# Side-chain edits in a minibinder against trans-hexaprenyltranstransferase

This site on bacterial trans-hexaprenyltranstransferase poses a problem of mixed chemistry. Its helices present aliphatic and aromatic side chains, interspersed with glycine and alanine and bordered by polar and charged groups. A binder has to cover the nonpolar surface while leaving the polar groups access to water or to a partner. The candidate here is a helical minibinder of 65 residues. All structures and binding outcomes below are computed predictions, and none comes from an assay.

Target sequence: MEKMRMFGEKIGIAFQIKDDMFDFGTDDVGKPLGIDIKEKKVTLPLIYVLNHAESSEKKRMMSMVKNHNDDPKKIAEIISFVKSNGGLQYAQTQMEKYQQAAFDILNTFPPSEARTGLEQLVRYTTERNK

Starting binder sequence: QSRLEKARERYQRLSRERGGSPGHRSIDNLLMYSANRDPESRPIVTRVFELMINDGTFLEELAQI

The two are predicted to dock like this:
Amino acid sequence: MEKMRMFGEKIGIAFQIKDDMFDFGTDDVGKPLGIDIKEKKVTLPLIYVLNHAESSEKKRMMSMVKNHNDDPKKIAEIISFVKSNGGLQYAQTQMEKYQQAAFDILNTFPPSEARTGLEQLVRYTTERNK
Amino acid sequence: QSRLEKARERYQRLSRERGGSPGHRSIDNLLMYSANRDPESRPIVTRVFELMINDGTFLEELAQI
Repeated sequence: MEKMRMFGEKIGIAFQIKDDMFDFGTDDVGKPLGIDIKEKKVTLPLIYVLNHAESSEKKRMMSMVKNHNDDPKKIAEIISFVKSNGGLQYAQTQMEKYQQAAFDILNTFPPSEARTGLEQLVRYTTERNK
Repeated sequence: QSRLEKARERYQRLSRERGGSPGHRSIDNLLMYSANRDPESRPIVTRVFELMINDGTFLEELAQI
């Protein structure tokens, strides 16, 4: 198995998780929230909380995603549901797991400025506020 | 043509001279994903491309898969 293809896959997953987290408002970023929800995209933070919710609550939230995805009040309620039930904390943990797996691969290469630069880019991307 | 695009083209040329491995493509995809998703990362992405074109050892490691 090619090491750098595996590295790219691990980092790609970490970056996607970070991107998904922004839909729910993670930091001081002033960007509009709920764009993924409005497009009916069910991302990791939402998947996690739905899979751990009581059956009736899960059904209600799924109905809101399917049928009320354009309603700002419902979008806000879905975001609050995710934030109140540990969805962002779970997503953060998974992102860090994939990032560490990628660093473990990267560290098998000899030290170089290029290797350091890749590490810096990864940390910049996963630690960014927007 | 931006500095990023110039650095990327040189990286891609050096990658092809070394066989165009999946490793070289994976790095290109990763760097461009970052630059396209977050325009503020473009200076960092450019520097990483430039470091790779100047570091023959790392390019050779990418070719050996």

Each round edits the reference, meaning the best design so far, and is compared with it. Target residues are identified as such, and all others belong to the binder.

## Helix 4 and the adjoining nonpolar patch

In round 1, Ile27Leu+Phe58His ranks worse than the starting design. In the reference, Ile27 on helix 2 lies against target Met4 and Leu118, and Phe58 on helix 4 covers target Phe109, Ala114 and Leu118. The variant cannot be placed reliably, so its contacts are unknown. A polar imidazole plausibly suits this patch poorly, but the two edits cannot be separated. Neither is kept.

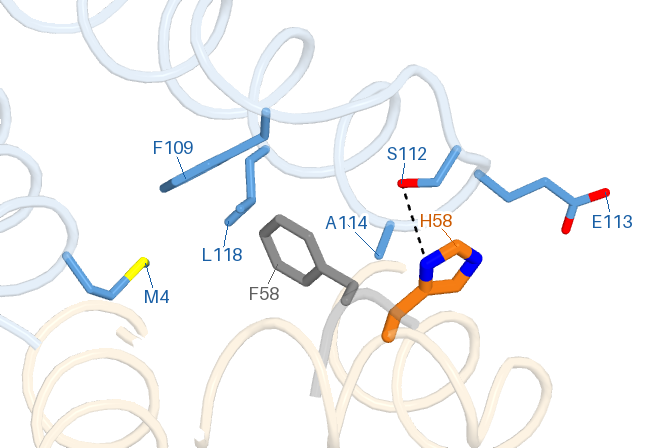
Phe58His near target Phe109, Ala114 and Leu118, with the old side chain in gray, the new one in orange and target residues in blue. The close-ups each come from a single predicted structure, whose polar contacts are dashed; some don't hold up in repeat predictions, and the text doesn't count them.

Round 2, Glu61Asp, leaves the ranking essentially unchanged. Glu61 on helix 4 rests on target Pro110, and the shorter aspartate keeps that contact and its charge while also meeting target Phe109. Elsewhere, Phe58 gains target Arg115 and Val48 loses target Leu118. These shifts bring no net advantage, and glutamate stays.

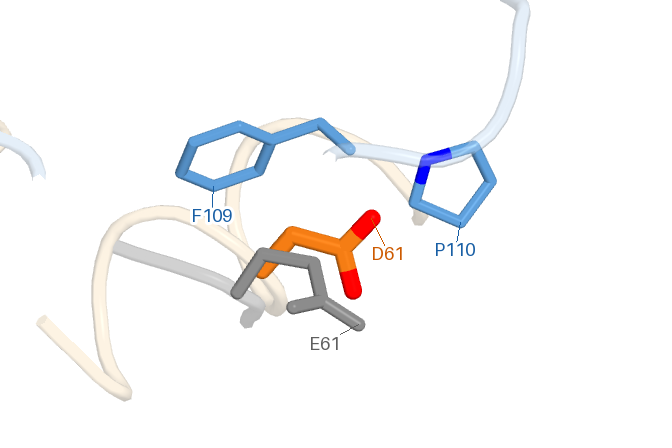
Glu61Asp beside target Phe109 and Pro110.

## Helices 2 and 3 along the target helices

Ser41Val, in round 3, is predicted to impair binding. Ser41 on helix 3 sits against the ring of target Tyr124, whereas the valine variant has no dependable bound model. Valine is more hydrophobic, but it branches close to the backbone and may need more room than this contact allows. The reference stands.

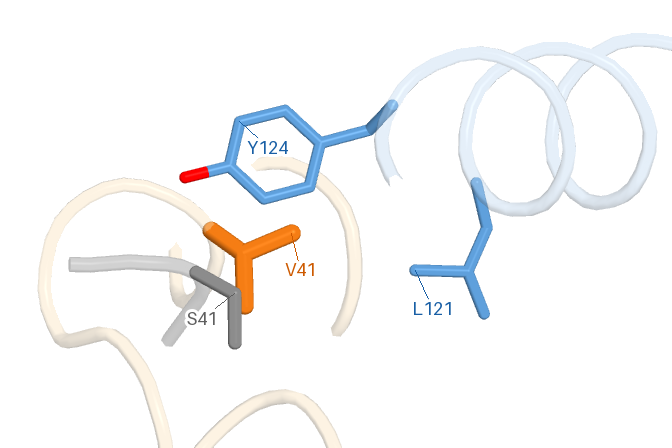
Ser41Val with target Leu121 and Tyr124.

Round 4 introduces Ser26Met+Arg37Phe, which ranks worse and is dropped. On helix 2, Ser26 only grazes target Met4 and Arg5, while Arg37 forms a salt bridge with target Asp19, despite lying near the positive target Arg128. The variant's placement is uncertain. Phenylalanine cannot replace an ion pair, which offers one explanation, although the methionine may also contribute.

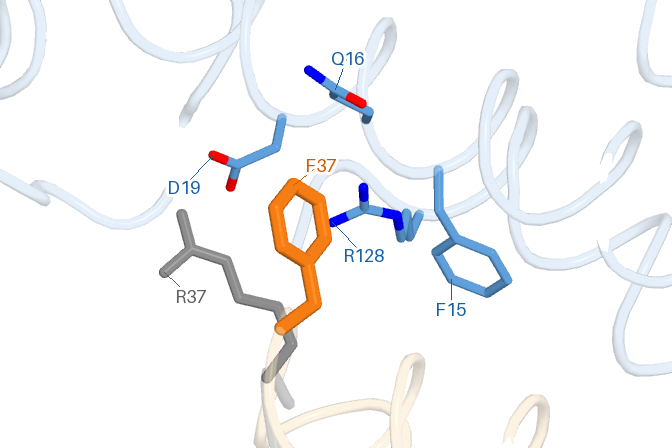
Arg37Phe among target Phe15, Gln16, Asp19 and Arg128.

In round 5, Ser41Phe ranks worse, so serine remains. An aromatic ring could in principle stack on target Tyr124, which the serine touches, but no credible complex emerges. Together with the valine result, this suggests that space at position 41 matters more than added nonpolar surface.

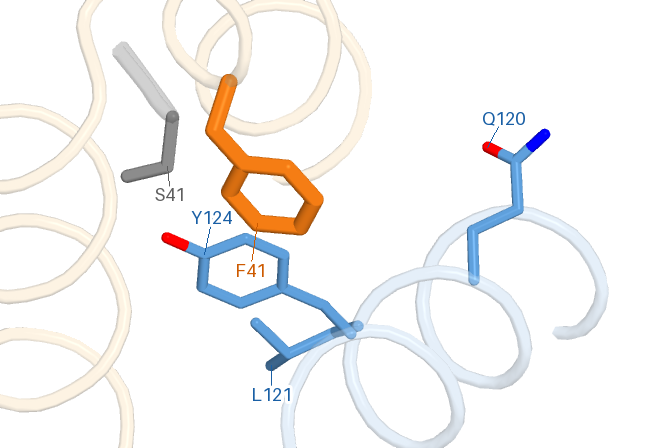
Ser41Phe with target Gln120, Leu121 and Tyr124.

Round 6, Met52Val, is predicted to improve binding and gives the new reference. Met52 on helix 3 reaches target Ala114 and Leu118, whereas valine only brushes target Ala114. The contacts therefore do not explain the gain. A compact side chain with fewer rotatable bonds may let its neighbors settle more easily.

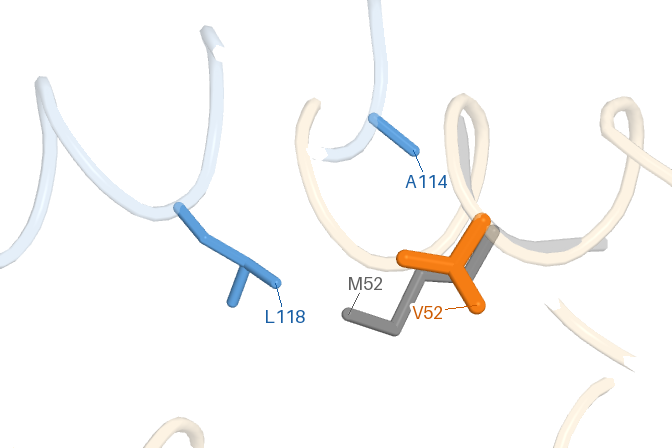
Met52Val near target Ala114 and Leu118.

With Asp38Tyr+Ile44Val, round 7 ranks far worse and is discarded. Asp38, in the loop between helices 2 and 3, hydrogen-bonds to target Tyr124, and Ile44 on helix 3 lies against target Leu121 and Tyr124. The new contacts cannot be assigned with confidence. Both edits alter partners of the same tyrosine, so added bulk in the loop, reduced packing from the helix, or both could be responsible.

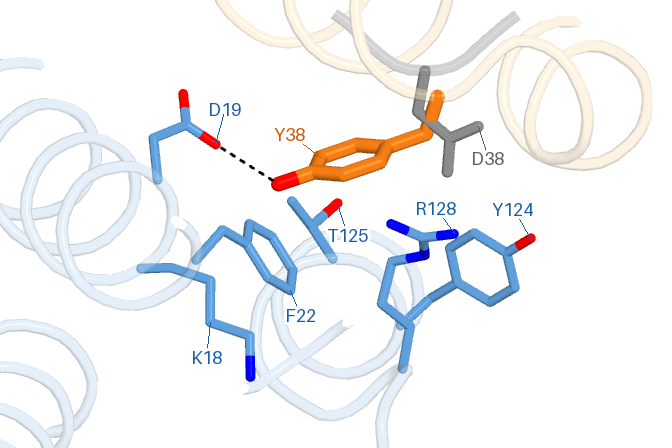
Asp38Tyr with target Asp19, Phe22, Tyr124 and Arg128.

Ser41Ile, in round 8, is predicted to impair binding severely, and the reference is retained. The serine's contact with target Tyr124 again gives way to an unresolved binding mode. Valine, phenylalanine and isoleucine all add bulk and remove a hydroxyl, so the position probably needs small size, polarity or both.

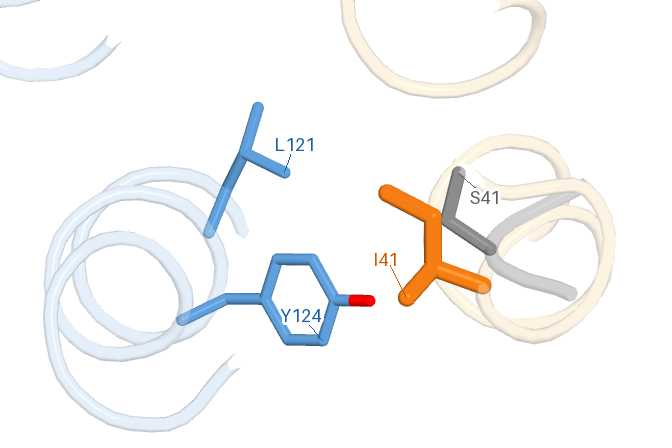
Ser41Ile beside target Leu121 and Tyr124.

In round 9, Leu30Arg ranks far worse. Leu30 projects from helix 2 into a cluster formed by target Phe7, Ile11 and Phe15, and the arginine variant yields no trustworthy arrangement. The likely cost is stripping water from a charged group among side chains that cannot compensate for it. Leucine stays.

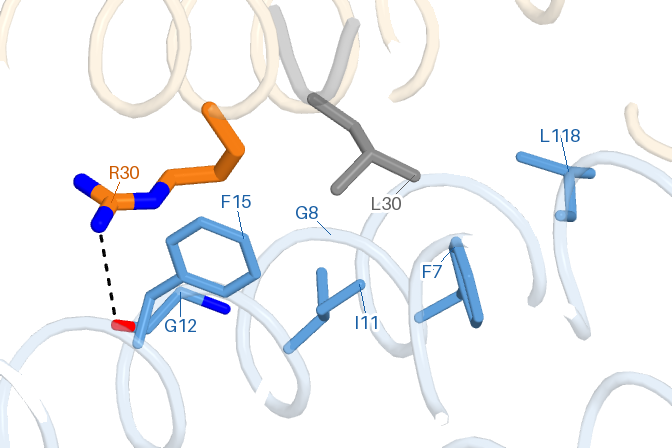
Leu30Arg facing target Phe7, Ile11 and Phe15.

## The nonpolar patch and the interface rim

Round 10 applies Ile27Met+Phe58Ile, with a large predicted impairment of binding, and the pair is set aside. The original residues converge on target Leu118, with Ile27 also meeting target Met4 and Phe58 meeting target Phe109 and Ala114. No reliable geometry is available for the replacements. Both are hydrophobic, which points to shape or flexibility as the problem without identifying the edit responsible.

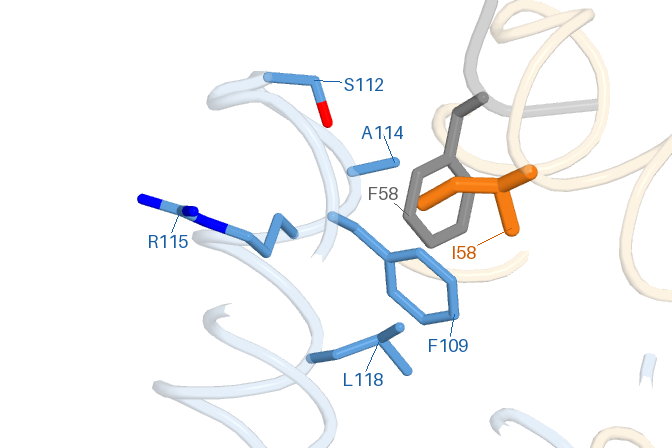
Phe58Ile with target Phe109, Ala114 and Leu118.

Ile65Gln, in round 11, ranks far better and is carried forward with Val52. The C-terminal isoleucine touches target Lys3, Met4 and Phe109. Glutamine instead lies along target Glu2 and Lys3 and hydrogen-bonds to the backbone of the latter. An amide plausibly suits this edge because it can pair with the main chain while remaining partly hydrated.

Distant changes may share in the gain. Ser26 acquires a hydrogen bond to target Glu2, and Arg37 bonds to the backbone of target Phe15 and no longer lies close to target Arg128. In exchange, Leu30 loses contact with target Phe15, and Tyr33 loses a hydrogen bond to target Asp19.

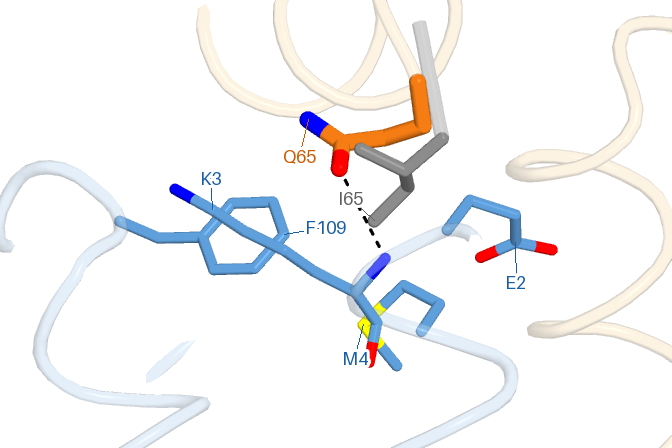
Ile65Gln alongside target Glu2, Lys3, Met4 and Phe109.

In round 12, Ser26Asn is predicted to impair binding and is not adopted. Asparagine preserves the serine's contact with target Met4 and adds target Arg5, but lacks the hydrogen bond to target Glu2. The salt bridge from Glu40 to target Arg128 also disappears. The short hydroxyl seems better placed here than a longer amide.

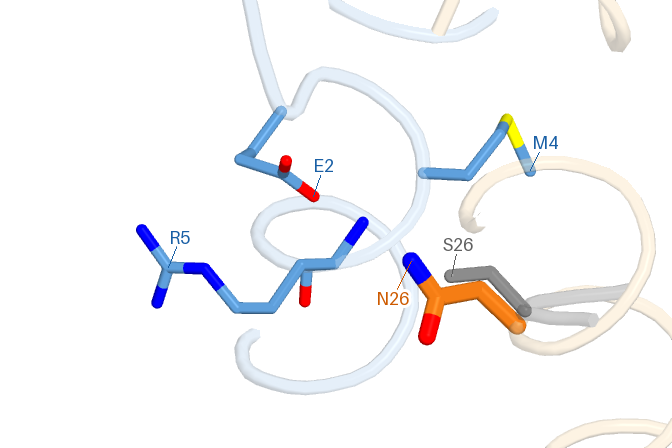
Ser26Asn near target Glu2, Met4 and Arg5.

Round 13, Asp55Gln, ranks far worse. From the loop between helices 3 and 4, Asp55 hydrogen-bonds to target Ser112 and touches target Ala114. Glutamine retains only the latter contact, and the distant Arg37 loses its hold on target Phe15. A short carboxylate probably suits this spot at the start of a target helix, where exposed backbone amides favor negative charge. Aspartate is kept.

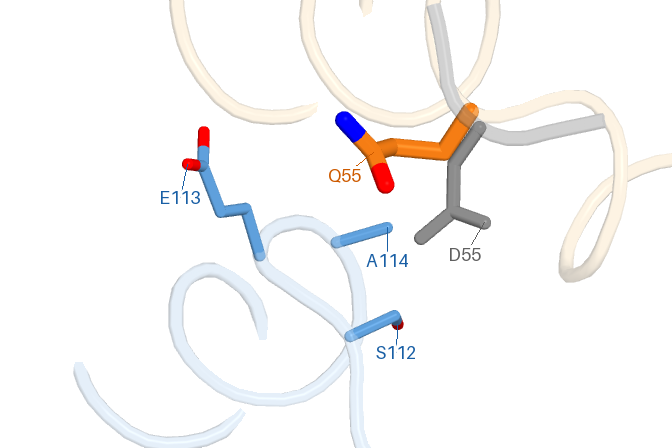
Asp55Gln with target Ser112, Glu113 and Ala114.

Glu40Lys, in round 14, makes no appreciable difference to the ranking. Reversing this charge on helix 3 removes a salt bridge with target Arg128, while the hydrogen bond from the binder backbone to target Tyr124 persists. The ion pair appears to contribute little, as is common where water competes for charges. The reference keeps Glu40.

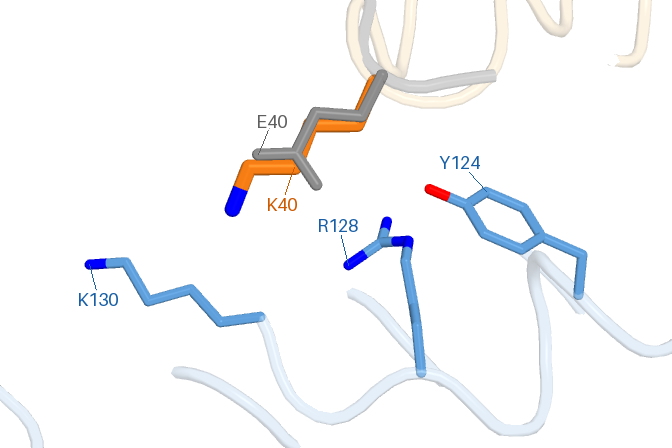
Glu40Lys near target Tyr124, Arg128 and Lys130.

## The central face of helix 2

In round 15, Ile27Leu+Ser34Ile ranks better, and both edits enter the reference. Ser34 touches only target Leu121, whereas isoleucine spans target Phe15, Leu121 and Thr125. Leu27 keeps target Met4 but gives up target Leu118. Nearby, Leu30 gains target Gly8 and Ile11, while Asp38 and Glu40 lose salt bridges to target Arg128. Fuller nonpolar packing at position 34 is a plausible explanation, but neither edit is tested alone.

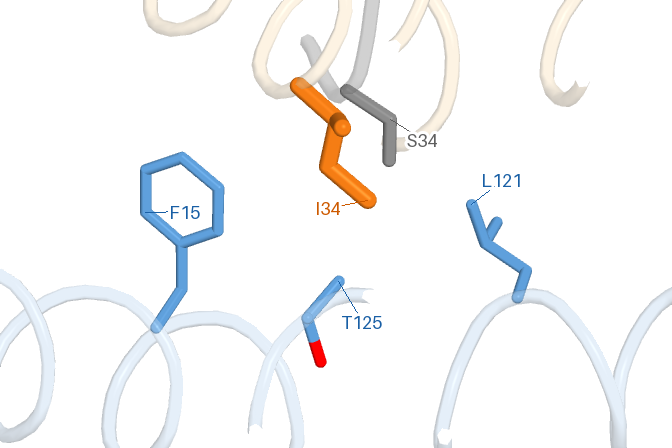
Ser34Ile among target Phe15, Leu121 and Thr125.

Round 16, Ile34Leu+Glu40Ser, ranks about level with the reference, which stays in place. Leucine keeps the isoleucine's partners and adds target Ile11. Serine trades the glutamate's salt bridge, now with target Lys130, for hydrogen bonds to target Tyr124. Meanwhile, packing is lost between Tyr33 and target Phe15 and between Asp38 and target Tyr124. Both positions seem to allow some latitude, although opposing effects could cancel.

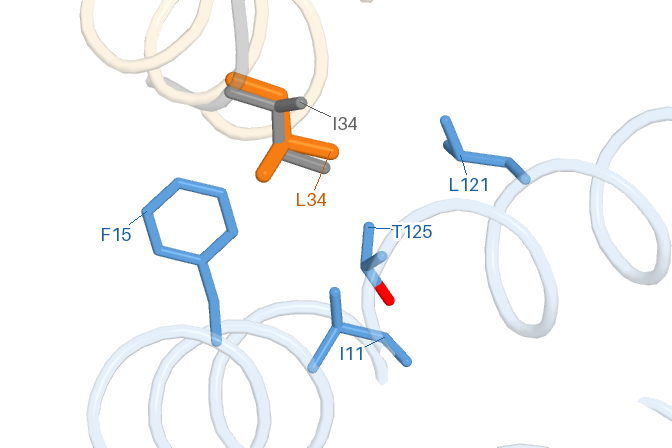
Ile34Leu with target Ile11, Phe15, Leu121 and Thr125.

## Contacts with the target loops

Pro22Tyr+Glu61Tyr, in round 17, is predicted to impair binding and is left out. Position 22 on helix 2 still meets target Glu2, and position 61 still meets target Phe109 and Pro110, so the larger rings find no new partners. Leu62 loses target Phe109, although Asp38 regains its salt bridge with target Arg128. Crowding near helix 4 or an altered start to helix 2 could account for the result.

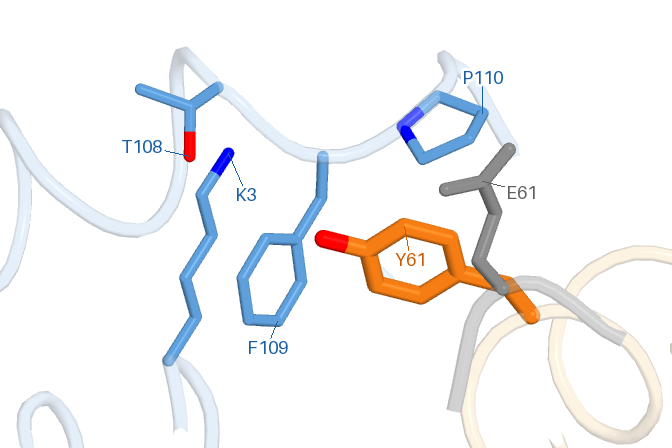
Glu61Tyr near target Lys3, Thr108, Phe109 and Pro110.

In round 18, Phe58Ile leaves predicted binding about the same, and phenylalanine is retained. Isoleucine holds target Phe109 and Ala114 but no longer reaches target Met4 or Leu118. New contacts from Thr57 to target Pro110 and Ser112 may compensate. An aromatic ring thus appears dispensable here. The loss in round 10 may reflect Met27 or the combination, although the reference has changed since then.

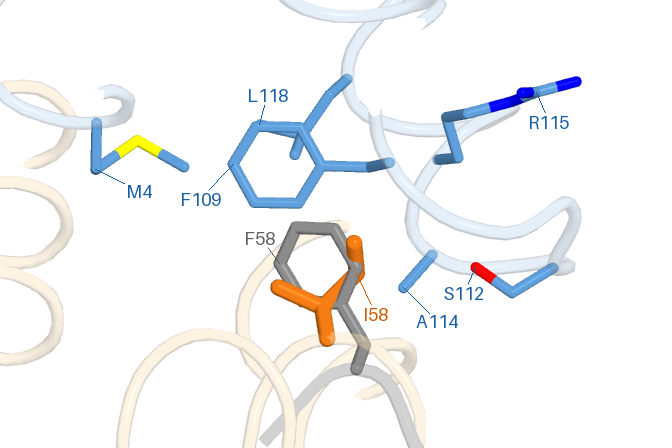
Phe58Ile among target Met4, Phe109, Ala114 and Leu118.

## The whole interface

The best design carries Ile27Leu+Ser34Ile+Met52Val+Ile65Gln. It ranks far better than the start, and its interface is predicted with confidence.

Final binder sequence: QSRLEKARERYQRLSRERGGSPGHRSLDNLLMYIANRDPESRPIVTRVFELVINDGTFLEELAQQ

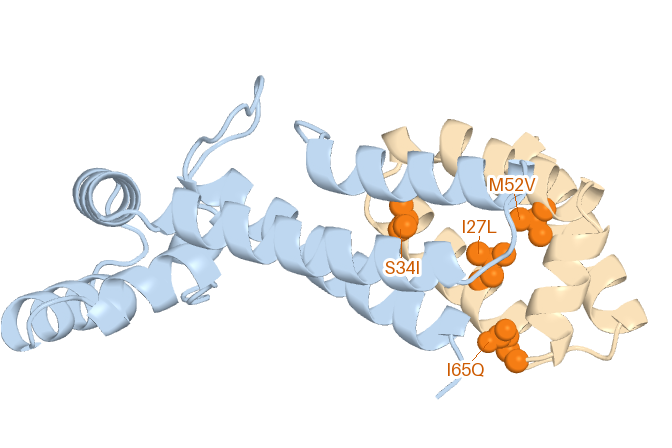
The final complex, with the target in pale blue, the binder in pale orange and side chains that differ from the start as orange spheres.

The predictions favor a nonpolar center, with Leu30 against target Phe7 and Ile11, isoleucine or perhaps leucine at position 34 against target Phe15 and Leu121, and phenylalanine or isoleucine at position 58 against target Phe109 and Ala114. Leu27, Ile44, Val48 and Leu62 complete this surface. Larger is not always better: valine is preferred to methionine at position 52, and serine to every replacement tried at position 41.

Around that center, the predictions favor well-placed hydrogen bonds, from Asp55 to target Ser112, Ser26 to target Glu2, and Gln65 to the backbone of target Lys3. Arg37 and Asp38, which pair with target Asp19 and Tyr124, appear worth keeping, though the evidence comes only from combined edits. The charge at position 40 and the length of the acid at position 61 matter little. The changes to avoid, on these predictions, are a positive charge in the nonpolar cluster, hydrophobic bulk at position 41, and longer side chains that forfeit the hydrogen bonds at positions 26 and 55.